The binder covers a patch formed by helices and an adjoining strand on its target, an IS200/IS605 family transposase from Chitinophagaceae. Nothing here has been made or tested at the bench, so every structure and every effect on binding is a prediction.

Target sequence: MSNTWKQSAVHVVFAPKYRQALLLPSIREHVESHMAGKIDGMDHQLMAIYAMPDHVHLLMAISMNMAPAMIMQVIKGETAHWINGQKLLPAHFEWQRGYRWFHISADRVPVVARYIRRQPEHHGQERFVDEDQRLMREQGVDFDPQYGFHEPL

Starting binder, 66 residues: DDFDPKKYKKISLEDMLKKLDEGAFSYYVFLDKSGKRYALARDGNKKYIVSSSDYEKVKKYIDENL

Predicted structure:
């Protein structure tokens, strides 16, 4: 008999490093599709994705027994390599160091998915750095400006 | 690896919307090599896809209803 482990839903956020290599709207769907393929290839379930020019939101259900660092190395590392190899942007692309990893209860999944799908609407009035600080507070995480996301260099 | 829509079970638009209403959860922008867009639904371990011509209808449905 197999042991069945419940997957956790996670809300993940990370951001490009450089102003000259933001995720231009013209490549958004290509980047999203590439990431979705990597997530599917690891047998995780993508639930929502939106790549804003200056940050990415993911919501996914992850399998137990894969460390978040390994998952994020695949998603961030392979996507940056692919972006540069395909020369999709006018300058060298890198991610800012780090990512947010917020565990989301099952009853919150639909709300978070909708929030992610409507990212352009939310950022009509909220800057990413302010969103990041708010999300950290909502999860009860002490925010240290030294380790926060910053505006693109 | 490039996304290959042939690896997923193709279903009708009507069946896709029914699965979404029943709680199947996934919406993806998948681009094949020719740049066609696809939507995917997951029902347990099974993955379903609609014709790329139905992509915009599924996206609209999700945006308006889910």
């Amino acid at each position: 008999m197999s042991n069945t482990w419940k997957q956790s839903a996670v809300h993940v956020v990370f951001a490009p490093k450089y102003r000259q290599a933001l995720l231009l709207p013209s490549i958004r769907e290509h980047v999203e599709s590439h990431m979705a393929g990597k997530i599917d290839g690891m047998d995780h379930q993508l639930m929502a994705i939106y790549a804003m020019p200056d940050h990415v939101h993911l919501l996914m259900a992850i399998s137990m027994n894969m460390a978040p660092a390994m998952i994020m190395q695949v998603i961030k590392g392979e996507t940056a390599h692919w972006i540069n190899g395909q020369k999709l942007l006018p300058a060298h692309f890198e991610w800012q160091r780090g990512y947010r990893w917020f565990h989301i209860s099952a009853d919150r999944v639909p709300v978070v998915a909708r929030y992610i799908r409507r990212q352009p609407e939310h950022h009509g009035q909220e800057r990413f750095v302010d969103e990041d600080q708010r999300l950290m507070r909502e999860q009860g995480v002490d925010f240290d400006p030294q380790y926060g996301f910053h505006e693109p260099l | 690896d490039d996304f290959d829509p042939k690896k997923y079970k193709k279903i009708s638009l009507e069946d896709m919307l029914k699965k979404l209403d029943e709680g199947a959860f996934s919406y993806y922008v998948f681009l094949d090599k020719s740049g066609k867009r696809y939507a995917l639904a997951r029902d347990g371990n099974k993955k379903y896809i609609v014709s790329s011509s139905d992509y915009e209808k599924v996206k609209k449905y999700i945006d308006e209803n889910l």

At the outset, the binder's first strand lies against target Glu29, His30, Ser33, Ala36 and Leu46, and its C-terminal end reaches target Arg114, Arg117 and Arg118. All mutations are in the binder. Each design is built on and compared with the baseline, the best design up to that point.

The first design carries F30R and L40I. Binder Phe30, in the first strand, rests on target Ala36, while binder Leu40 has no lasting contact. Binding is predicted to improve, and both mutations enter the baseline. Arg30 still packs on Ala36, but adds hydrogen bonds to target Ser33 and a salt bridge to target Asp40. Ile40 stays off the interface, so the long, charged arginine is the likelier cause.

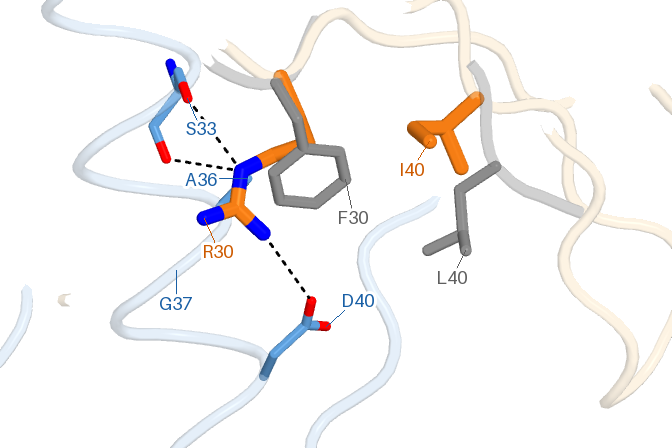
F30R and L40I near target Ser33, Ala36 and Asp40, with old side chains gray, new ones orange and target residues blue. Dashes in these pictures mark polar contacts in a single prediction; the text follows the consensus of the predictions, so the two can differ.

Next come F25I and R30F. Binder Phe25, in a loop, lies on target Val109 and Pro110, and binder Arg30 engages Ser33, Ala36 and Asp40. The predicted consequence is weaker binding. Ile25 loses the loop's contacts and Phe30 keeps only Ala36; either loss could be responsible.

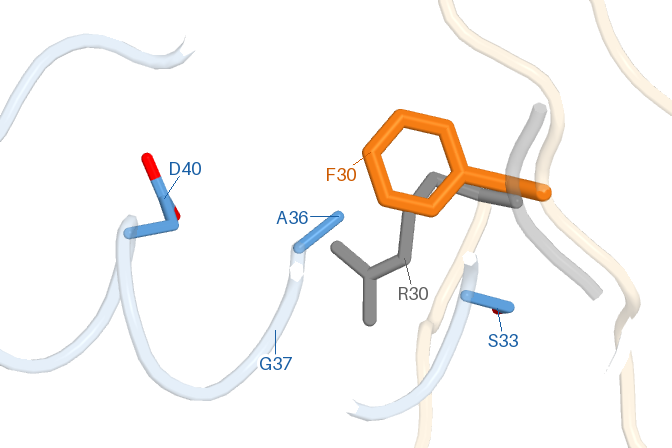
R30F beside target Ser33, Ala36 and Asp40.

R30H and R37S replace the binder arginines that pair with target Asp40 and Glu29, respectively. The prediction: a far worse binder. The model cannot place it reliably on the target, plausibly because neither shorter side chain can sustain the salt bridge it inherits.

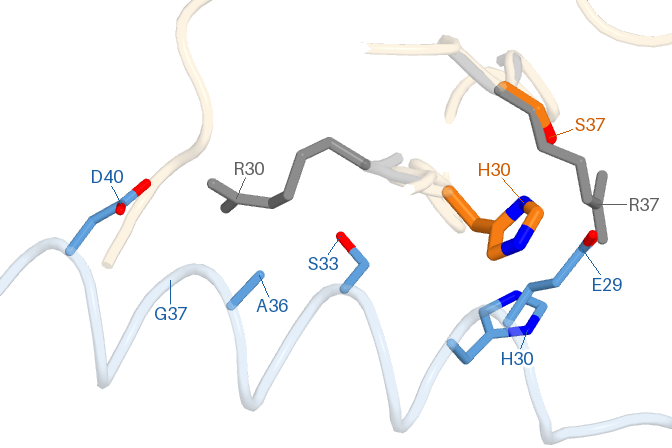
R30H and R37S laid onto the baseline's pose, near target Glu29, Ser33 and Asp40.

L31Y is paired with N45S. Binder Leu31 packs against target Glu29, His30 and Ser33, whereas loop residue Asn45 has no regular partner. Against the target, this design is a predicted regression. Tyr31 keeps the packing and adds a hydrogen bond to Glu29, and Ser45 stays clear, so the contacts do not explain the decline.

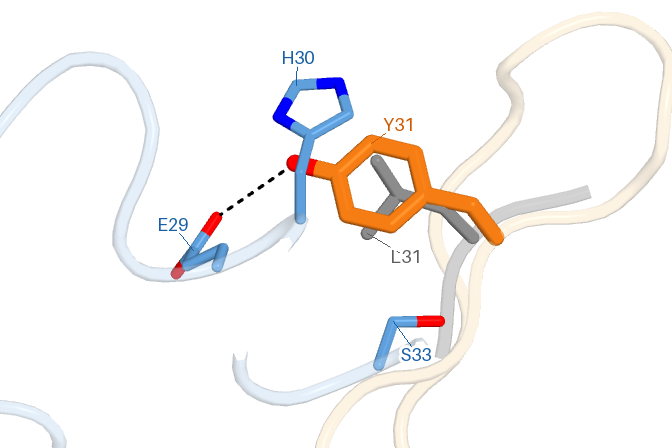
L31Y beside target Glu29, His30 and Ser33.

R30F is now combined with V50S, changing the binder's link to target Ser33 and Asp40 along with a loop valine off the interface. Binding is predicted to worsen. Phe30 covers target Ser33, Ala36 and Gly37, and Ser50 makes no steady contact. Packing alone seems a poor substitute for arginine's polar bonds.

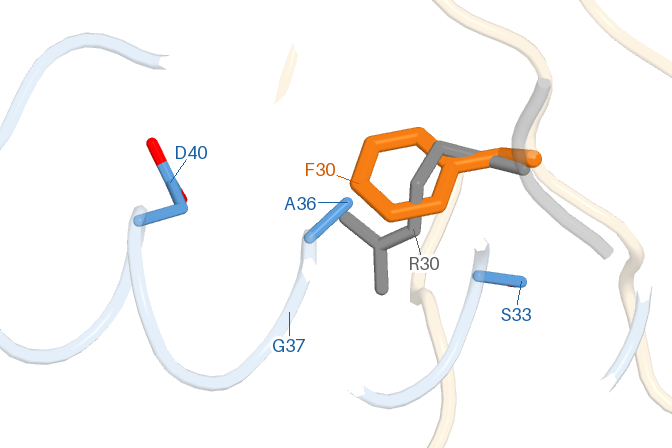
R30F against target Ser33, Ala36 and Gly37.

Y28D and R30F alter binder Tyr28, which lies on target Ala36 and Leu46, and the nearby Arg30. The computed effect is a large drop in binding. No dependable pose emerges. Aspartate probably suits that nonpolar patch poorly, compounding the loss of the arginine.

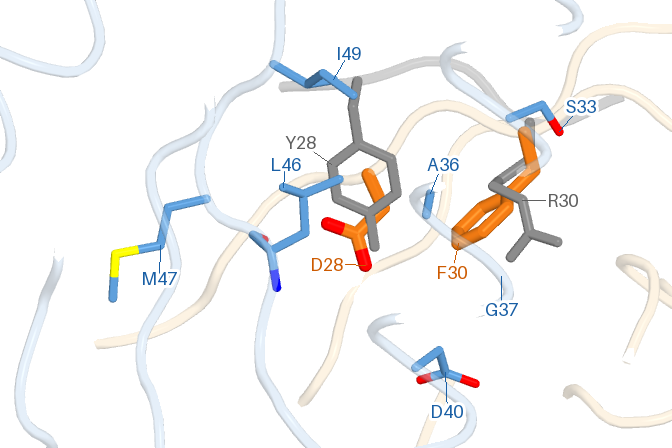
Y28D and R30F near target Ala36, Asp40 and Leu46.

D43N and E56D change binder residues in the second strand and second helix, neither in steady contact with the target. The prediction: a better binder, so both are carried forward. Asn43 just grazes target Gln45 and Asp56 remains free. Removing a negative charge may help near an acidic surface, but the contacts offer no clear explanation.

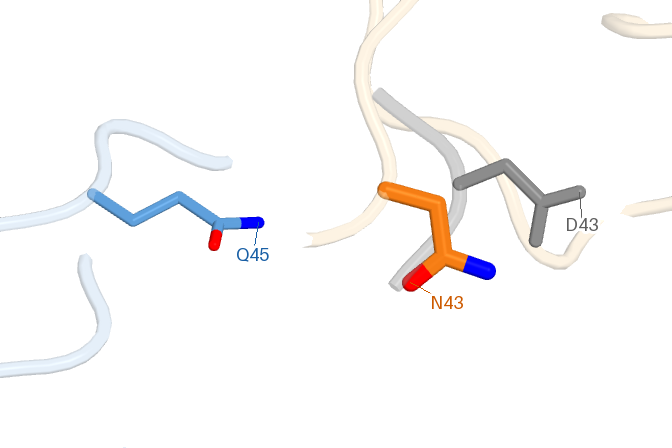
D43N beside target Gln45.

In L31A with D63E, the outgoing leucine packs on target Glu29, His30 and Ser33, and the outgoing aspartate brushes target Arg118. Relative to the baseline, the model shows a steep regression. Ala31 retains only the backbone hydrogen bond to Ser33, and Glu63 loses touch. Alanine is probably too small to cover this part of the helix.

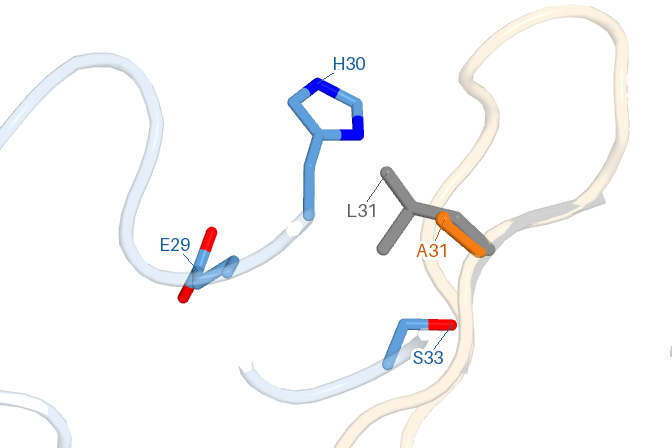
L31A beside target Glu29, His30 and Ser33.

V29A and R30H shorten neighbors in the first strand: binder Val29 rests on target Glu29, and Arg30 reaches target Ser33 and Asp40. Binding is predicted to worsen sharply. Ala29 hardly meets Glu29, and His30 keeps only packing on target Ala36, so both probably weaken the strand's hold.

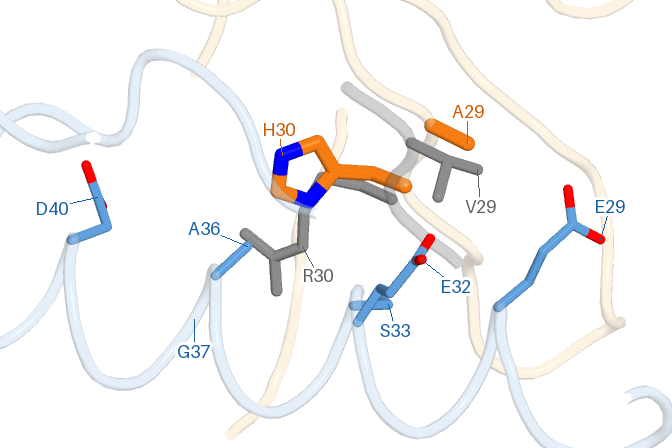
V29A and R30H near target Glu29, Ser33, Ala36 and Asp40.

L31I and I62V act on the binder leucine against target Glu29, His30 and Ser33, and on a helix isoleucine that skims target Arg117 and Arg118. The expected consequence is stronger binding, and both join the baseline. The new residues keep the same contacts. Isoleucine's branching near the backbone favors strands and may steady this one, though neither mutation is tried alone.

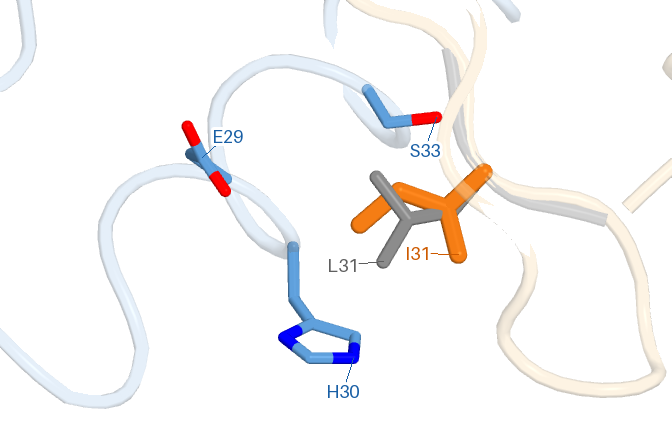
L31I beside target Glu29, His30 and Ser33.

I31K and R37S both change binder residues that meet target Glu29, Ile31 by packing and Arg37 by a salt bridge. The prediction: a worse binder. Lys31 keeps the packing and takes up a salt bridge to Glu29, while Ser37 hydrogen-bonds to it. Moving the charge onto a flexible lysine apparently does not replace the original arrangement.

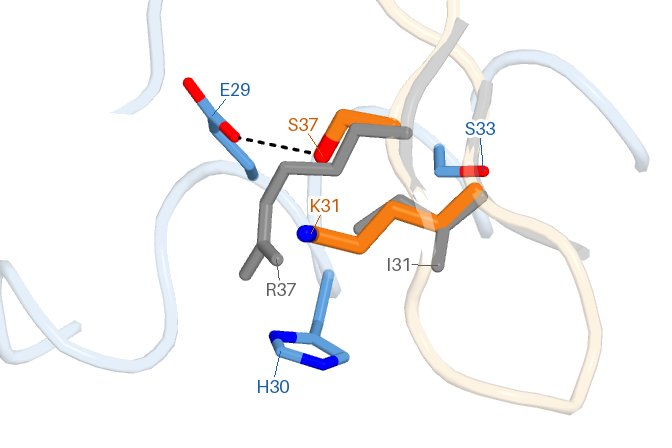
I31K and R37S near target Glu29, His30 and Ser33.

S26E comes with Y28Q. Binder Ser26 packs on target Met47 and hydrogen-bonds to its backbone, and Tyr28 covers target Ala36 and Leu46. This design is predicted to fall far below the baseline. Glu26 trades its hydrogen bond for a salt bridge to target Arg117; Gln28 bonds to the Leu46 backbone but leaves Ala36. The new polar contacts seem not to repay those losses.

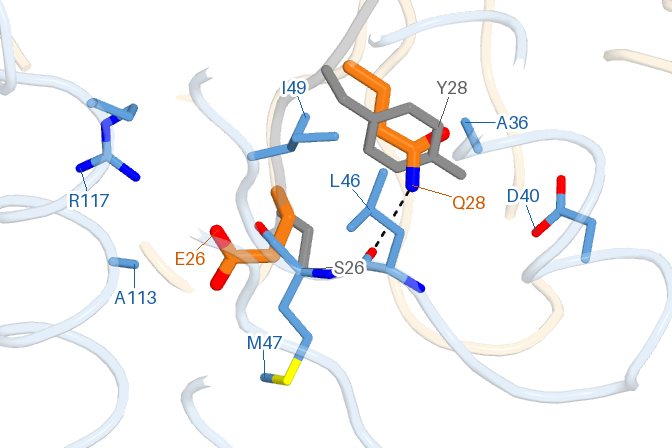
S26E and Y28Q near target Ala36, Leu46, Met47 and Arg117.

D1V and R37W replace the binder's free N-terminal residue and the arginine paired with target Glu29. Binding is predicted to worsen greatly. Val1 brushes target Gly37, Lys38 and Gly41. Trp37 lies on target Glu29 and His30, while binder Ile31 and Tyr55 stop packing on Glu29. The bulky, neutral ring probably crowds its neighbors as well as forfeiting the salt bridge.

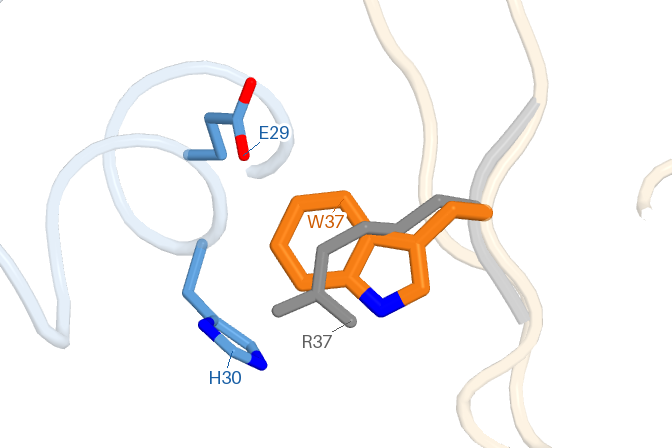
R37W beside target Glu29 and His30.

V29H and G44Q concern binder Val29, on target Glu29, and loop residue Gly44, whose backbone hydrogen-bonds to target Gln45. Computed binding holds about level, and the baseline stays. His29 bonds to the Glu29 backbone and reaches target Glu32; Gln44 keeps the backbone bond and meets target Trp5. These gains may be offset elsewhere, as binder Arg30 and Tyr55 lose packing.

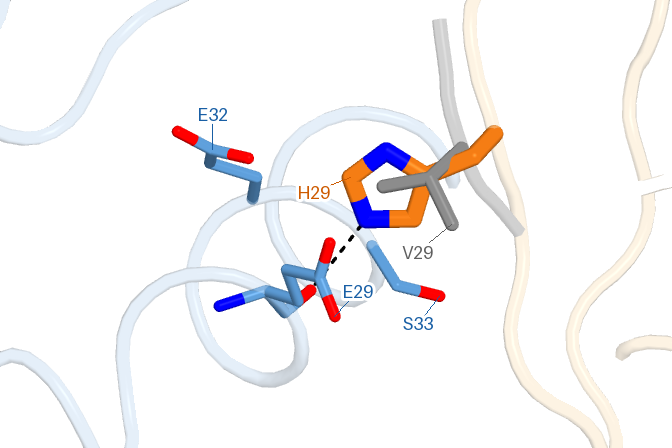
V29H beside target Glu29, Glu32 and Ser33.

R30L and G44H replace the arginine bound to target Ser33 and Asp40 and the glycine at target Gln45. The prediction: a much worse binder. His44 preserves the backbone bond, but Leu30 only packs on target Ala36, which points to the missing polar contacts as the likely cost.

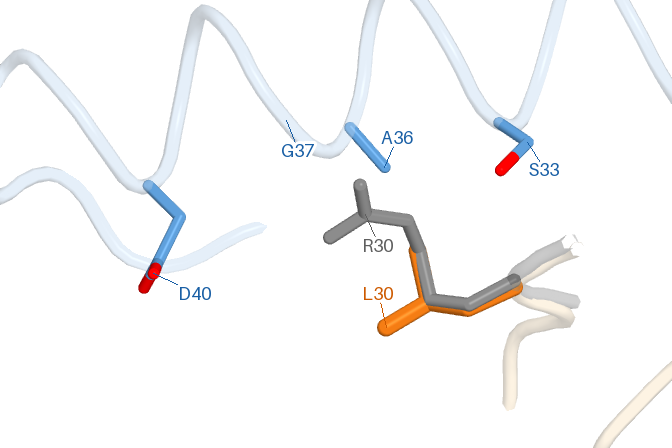
R30L beside target Ser33, Ala36 and Asp40.

R30I is paired with L66V, changing the same arginine and the binder's last residue, whose backbone bonds to target Arg117. The model again shows a large regression. Val66 shifts its bond to target Arg118, and Ile30 only skims target Ser33, Ala36 and Gly37. A short, nonpolar side chain has no way to engage target Asp40, probably the main loss.

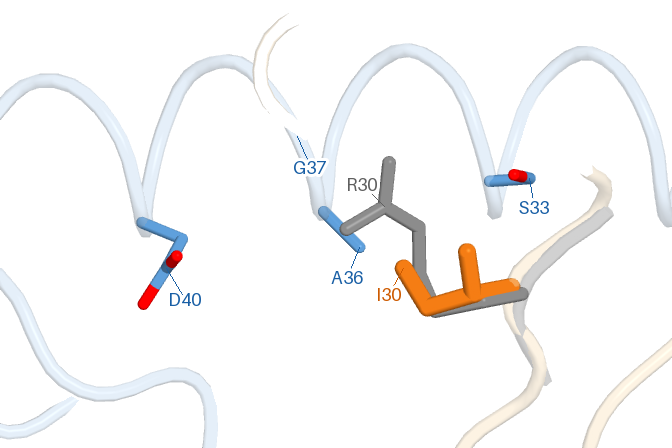
R30I beside target Ser33, Ala36 and Gly37.

Y8R and Y27V remove lightly engaged binder tyrosines, Tyr8 near target Asp40 and Tyr27 near target Met47 and Arg117. Binding is predicted to worsen. Arg8 finds no steady partner, and Val27 just brushes Met47. Such small contact changes leave the cause unclear.

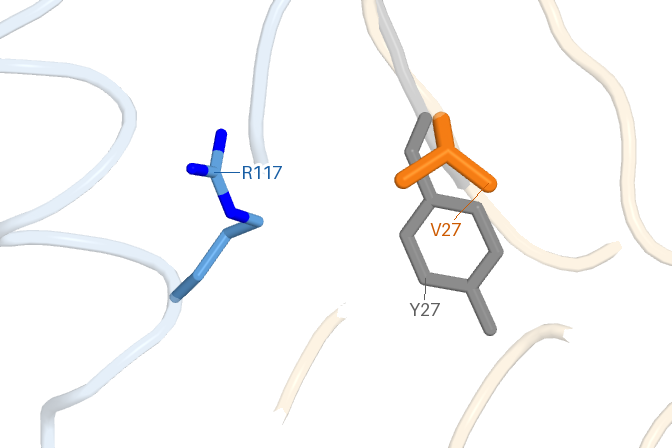
Y27V near target Arg117.

S26E and R30L replace the serine bonded to the backbone of target Met47 and the arginine bonded to target Ser33 and Asp40. The predicted consequence is far weaker binding. The binder has no well-defined placement, perhaps because its first strand loses polar anchors at separate points.

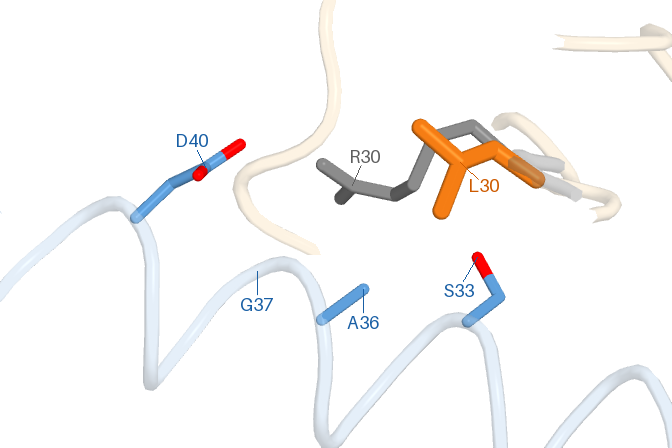
R30L near target Ser33, Ala36 and Asp40.

The best design overall carries F30R, L31I, L40I, D43N, E56D and I62V. It is predicted to bind far better than the starting binder, with a confidently modelled interface.

Final binder: DDFDPKKYKKISLEDMLKKLDEGAFSYYVRIDKSGKRYAIARNGNKKYIVSSSDYDKVKKYVDENL

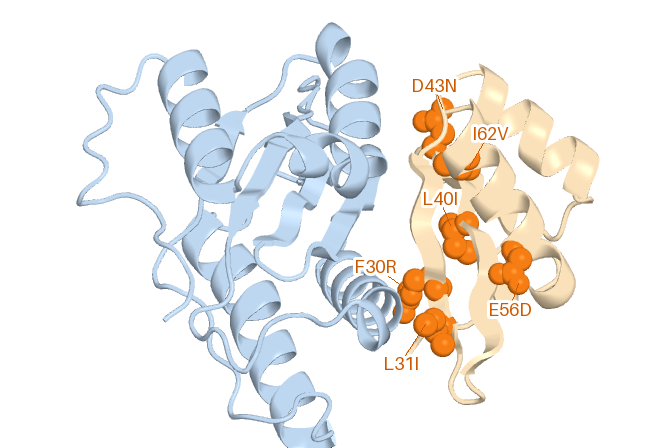
The final complex, with the target pale blue, the binder pale orange and side chains that differ from the start as orange spheres.

The predictions favor an interface carried by the binder's first strand, though paired mutations make each position's share an inference. The clearest preference is arginine at binder position 30, spanning target Ser33, Ala36 and Asp40; every design replacing it with phenylalanine, histidine, leucine or isoleucine fares worse. Position 31 suits a medium, branched hydrophobe, preferably isoleucine, over alanine, tyrosine or lysine. Position 28 favors tyrosine on target Ala36 and Leu46, and position 26 a small serine that bonds to the backbone of target Met47. Position 29 accepts valine or histidine.

Around that strand, the predictions favor positive charge facing the target's acids, with binder Arg37 at Glu29 and binder Arg42 at Asp40. They weigh against acidic residues at binder positions 26 and 28, alanine at 29 or 31, and trading the salt bridges at 30 and 37 for packing alone.